Shaping a minibinder against a DUF1488 family protein

How does a helical binder grip a site made mostly of loop? Near its N-terminus, the target, a DUF1488 family protein, mixes hydrophobic and charged side chains with exposed backbone, and a partner has to accommodate them all. The structures and binding outcomes described here are computed, and none has been measured.

Target sequence: MRIREDKYWEWADAGLHSRSHDEVLSDGTSIDVQVRLSRTGATQLFLGVYARHGKALLEEYYPTRPSESMSRALVWGVDRARAMVAELQPEEPLALLRRA

Starting binder, 94 residues: NPLEGKHFTREEVREYFERMLAFFRRYVAGEAVDELERLVDAVLALADEQTLNGFLTQAYDYYEDALKDPGLAAEAVRQITRFLRGNVRKLRAQ

The site runs from the target's Met1 through Arg4, across a short helix bearing Tyr8 and Trp9, to a loop spanning Ala12 through His17. The binder meets it with helices 3 and 4. Each step makes one edit to the parent, meaning the best design so far, and is compared with that parent.

What does Q79R do in binder helix 4, where Gln79 lies against the target's Ile3, Arg4 and Trp9 and hydrogen bonds to the Arg4 backbone? The variant is predicted to bind much more weakly, and the parent stays. No reliable pose emerges, so the new contacts are unknown. A longer, positively charged side chain may be unable to keep the backbone bond, especially beside another arginine.

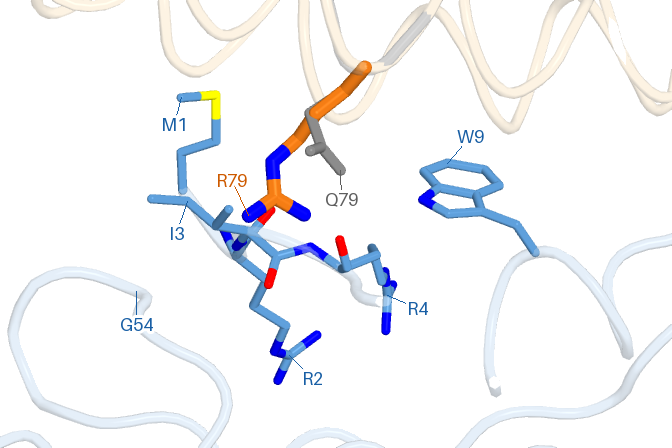
Q79R laid onto the parent's pose near target Ile3, Arg4 and Trp9, with the old side chain gray, the new one orange and target residues blue. Each close-up shows one of several predicted models, with close polar atoms joined by dashes; the text follows the consensus of the predictions, so the two can differ.

In helix 3, the binder's Phe55 rests on the target's Ala14. How does F55A fare? It comes out far ahead in the prediction and becomes the parent. Ala55 only grazes Ala14, while binder Asn87 now settles against that residue and binder Gln58 stops packing against target Tyr8. The phenyl ring may have been crowding the loop, a reminder that a contact need not be favorable.

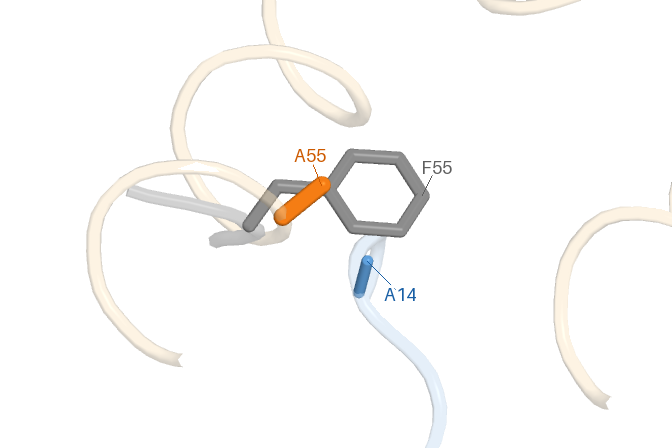
F55A beside target Ala14.

Binder Gln58, also in helix 3, still hydrogen bonds to the target's Tyr8. What follows from Q58M? Predicted binding is about the same, so glutamine is kept. Methionine leans on the target's Trp9 instead, and this nonpolar contact plausibly just offsets the lost hydrogen bond.

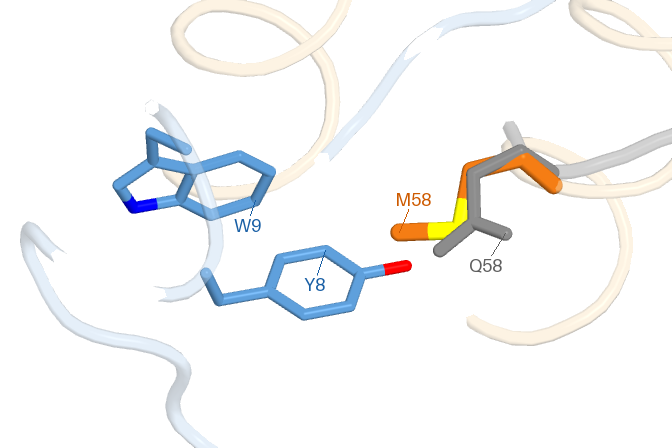
Q58M with target Tyr8 and Trp9.

What happens with F83I, at a helix 4 position whose ring touches the target's Trp9, Ala12 and Ala14? The edit is expected to reduce affinity and is dropped. Isoleucine reaches only Trp9. Binder Gln58 also trades its Tyr8 hydrogen bond for contact with Ala14, and binder Gln79 no longer packs against target Arg4. The smaller, branched side chain seems unable to bridge the target's helix and loop as a broad ring does.

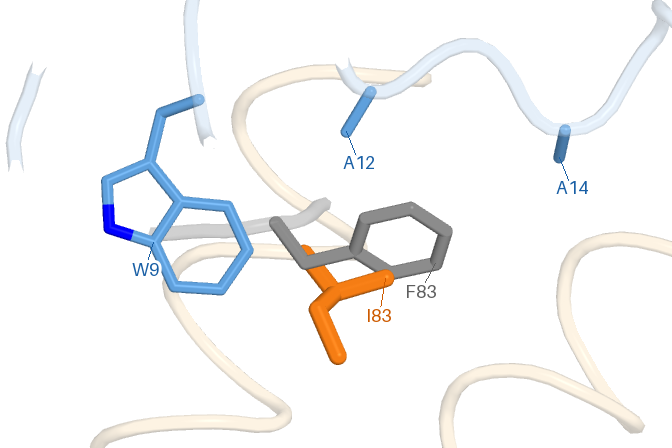
F83I with target Trp9, Ala12 and Ala14.

Thr51 of binder helix 3 sits by the target's loop, where it touches Ala14 and Gly15 in the starting design. What is the effect of T51E? It is predicted to diminish binding sharply, and threonine remains. Glutamate contacts Gly15 but not Ala14. A likely cost is placing a carboxylate, which prefers water, against residues that offer no positive charge in return.

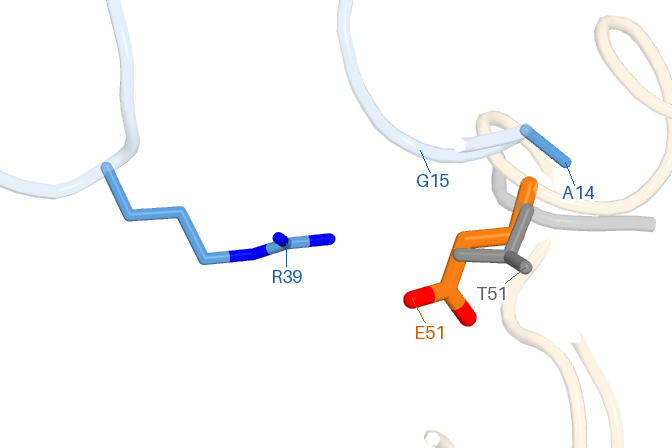
T51E with target Ala14, Gly15 and Arg39.

How does the design respond to E75W, given that Glu75 in helix 4 lies along the target's Met1 and Ile3? This variant falls far behind in the prediction and is set aside. It cannot be placed on the target with confidence, so contacts do not explain the result. One possibility is that the rigid indole is too bulky to sit beside the target's N-terminus.

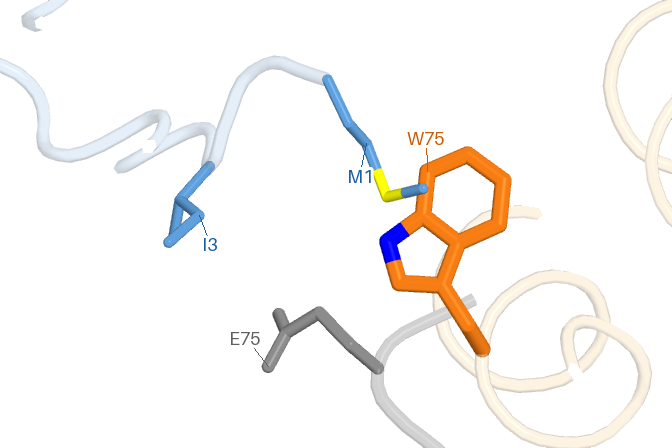
E75W with target Met1 and Ile3.

Asn87 in binder helix 4 touches the target's Ala14 and hydrogen bonds to its backbone. What does N87Q change? The variant is predicted to bind more tightly and becomes the parent, carrying F55A with it. Gln87 keeps those interactions, adds a hydrogen bond to the backbone of target Ala12 and rests against Asp13. Binder Tyr62 also gains contact with target Trp9. The extra methylene probably lets the same amide group reach more of the loop.

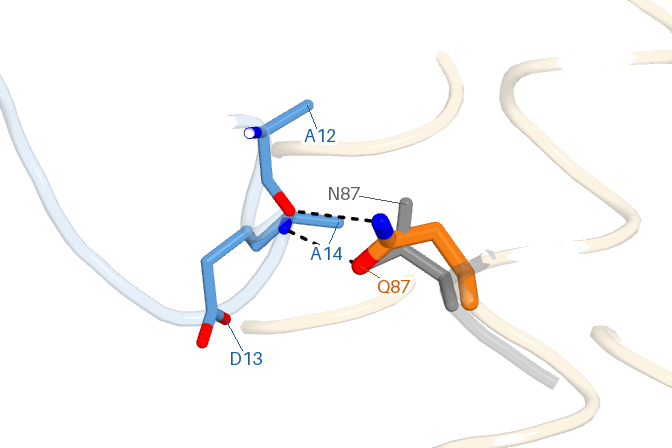
N87Q with target Ala12, Asp13 and Ala14.

What about E37R, which reverses the charge of a helix 2 residue that has no lasting contact with the target? The prediction is essentially unchanged, and the parent is retained. Arginine finds no stable partner on the target either, presumably because the position is too far from the site.

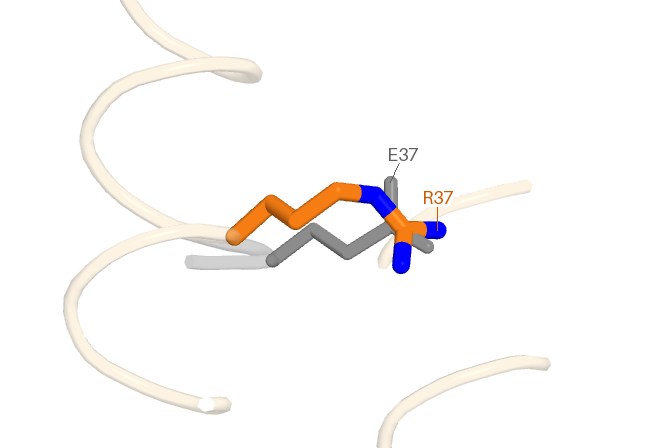
E37R, with no target residue near enough to be drawn.

With Gln87 in place, binder Thr51 rests on the target's Ala14. How does T51E behave in this parent? It is predicted to bind more weakly and is not kept. Glutamate again touches Gly15 and misses Ala14, while binder Gln58 regains packing against target Tyr8. That contact may soften the penalty, but losses in both backgrounds suggest a local mismatch between glutamate and the loop.

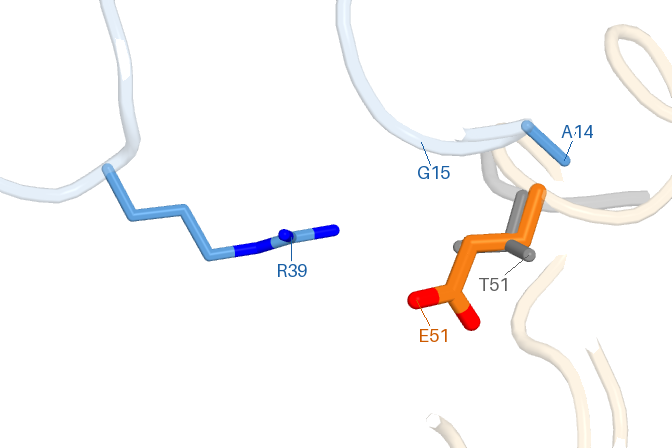
T51E in the Gln87 parent, with target Ala14, Gly15 and Arg39.

What does E75V do where binder Glu75 meets the target's Met1 and Ile3? It comes out about level in the prediction, so glutamate stays. Valine touches the same residues, although binder Tyr62 loses contact with target Trp9. The charge here appears dispensable, which fits the idea that tryptophan's difficulty is its size.

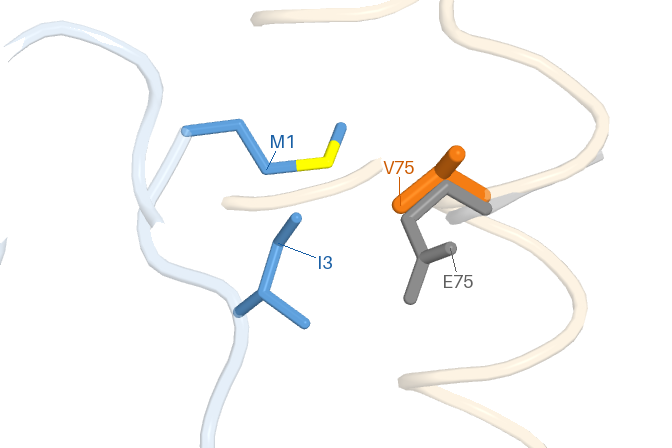
E75V with target Met1 and Ile3.

Gly54 in binder helix 3 only brushes the target's Ala14. What happens when G54M gives it a side chain? The edit is expected to reduce affinity greatly and is discarded. Methionine reaches the target's Ala14, Leu16 and His17, but binder Gln50 loses its hydrogen bond to the backbone of target Gly15, and Tyr62 loses its contact with Trp9. Despite its own contacts, the side chain probably props the loop away from the helix.

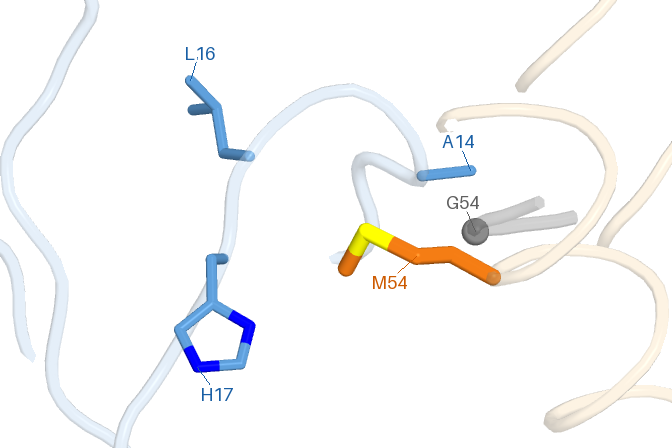
G54M with target Ala14, Leu16 and His17.

How does G54V compare with the parent, putting a shorter, branched side chain at that same glancing contact with Ala14? It too is predicted to bind much more weakly, and glycine stays. Valine presses on Ala14, and the same Gln50 and Tyr62 interactions disappear. Similar losses from such different shapes suggest that the loop needs the room glycine leaves.

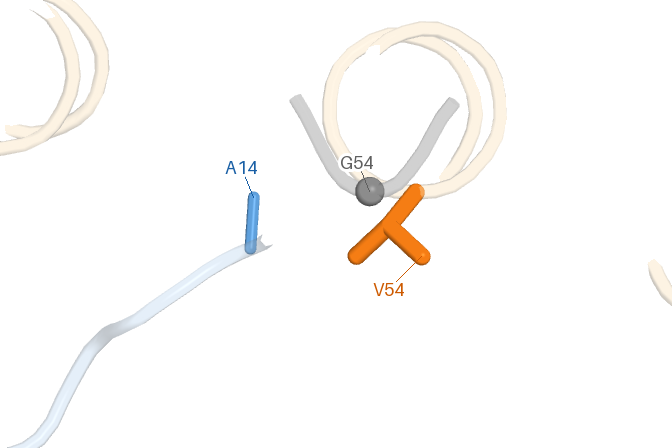
G54V beside target Ala14.

What comes of Q58F, which replaces the helix 3 glutamine that hydrogen bonds to the target's Tyr8? It is predicted to boost binding strongly and joins F55A and N87Q in the parent. Phe58 lies against both Tyr8 and Trp9. Binder Tyr62 exchanges its packing on Trp9 for target Arg2, and binder Arg82 loses a salt bridge to target Asp6. The ring likely repays the lost polar interactions by covering both aromatic residues, where methionine, in an earlier parent, reaches only Trp9.

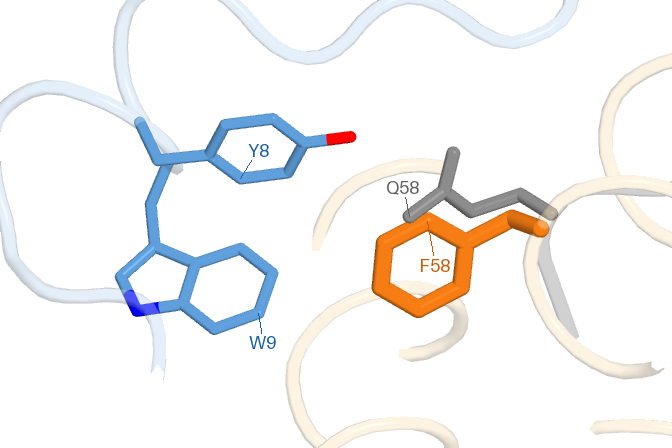
Q58F with target Tyr8 and Trp9.

Asp48 lies in a binder loop and makes no consistent contact with the target. What does D48S do? Predicted affinity hardly moves, and the edit is not carried forward. Serine does not engage the target either. Binder Thr51 loses its contact with target Gly15, apparently at little cost.

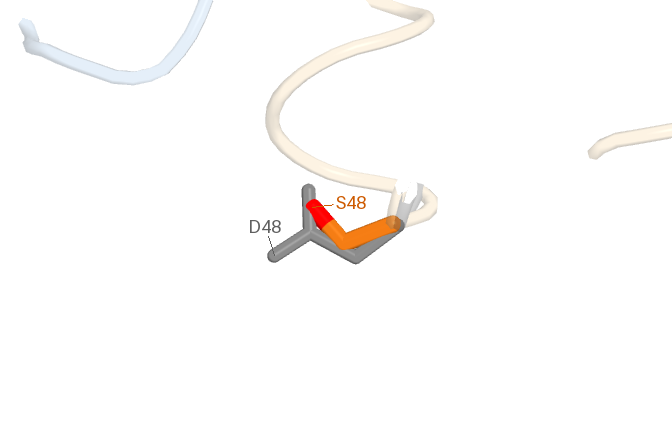
D48S, with no target residue close enough to be shown.

How does F83Y fare, adding a hydroxyl to the helix 4 ring that spans the target's Trp9, Ala12 and Ala14? It is predicted to bind about as tightly as the parent, which keeps phenylalanine. Tyrosine covers the same residues, and binder Lys90 gains a salt bridge to target Asp13 without evident benefit. Taken with F83I, this step points to the aromatic ring as the useful feature.

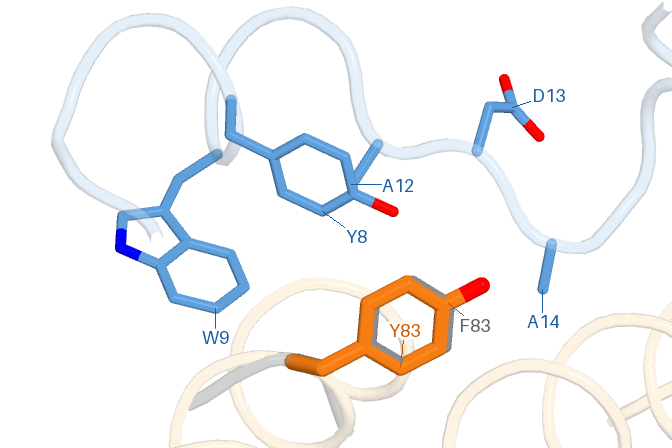
F83Y with target Tyr8, Trp9, Ala12, Asp13 and Ala14.

Asp65 in binder helix 3 touches the target's Met1. What results from D65N? The prediction shows no real change, and aspartate stays. Asparagine is similar in shape and keeps the Met1 contact, so the negative charge seems to contribute little.

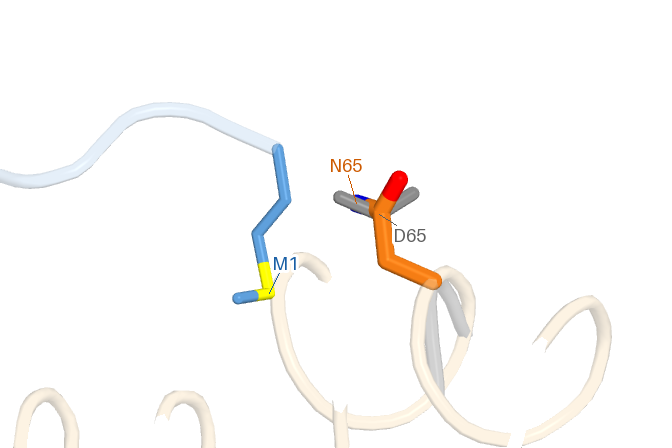
D65N beside target Met1.

The best design overall carries F55A, Q58F and N87Q. It is predicted to bind far more tightly than the start, and its interface is modelled with confidence.

Final binder: NPLEGKHFTREEVREYFERMLAFFRRYVAGEAVDELERLVDAVLALADEQTLNGALTFAYDYYEDALKDPGLAAEAVRQITRFLRGQVRKLRAQ

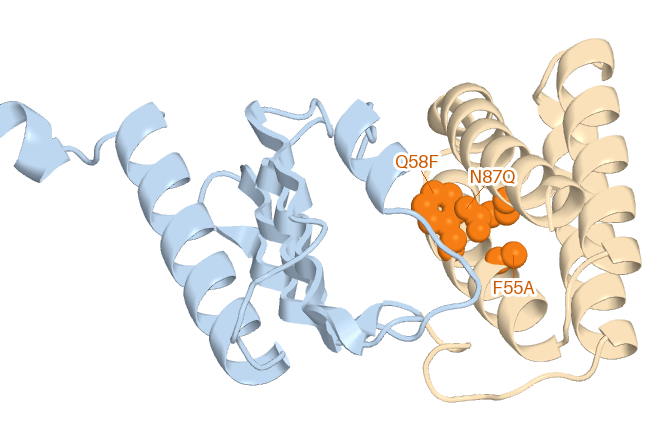
The final complex, with the target pale blue, the binder pale orange and the side chains that differ from the start as orange spheres.

What does this target want from a binder? The predictions favor aromatic rings around its short helix: phenylalanine at binder position 58 against Tyr8 and Trp9, and phenylalanine or tyrosine at 83, linking Trp9 to Ala12 and Ala14. They also favor polar side chains that reach its exposed backbone. In the best design, binder Gln79 bonds to the backbone at target Arg4, Gln87 at Ala12 and Ala14, Gln50 at Gly15, Tyr62 at Arg2 and Lys90 at Ala12, though only positions 79 and 87 are tested by edits. Binder Asp65, Leu72 and Glu75 cover the target's Met1, and Arg82 flanks its Trp9.

Beside the target's Ala14, the predictions favor small binder residues: threonine at 51, glycine at 54 and alanine at 55. They argue against bulk at 54 and 55, glutamate at 51, tryptophan at 75, arginine at 79 and isoleucine at 83, while the negative charges at 37, 48, 65 and 75 appear optional. The favored binder covers the target's aromatic rings, hydrogen bonds to its backbone and leaves room for its loop.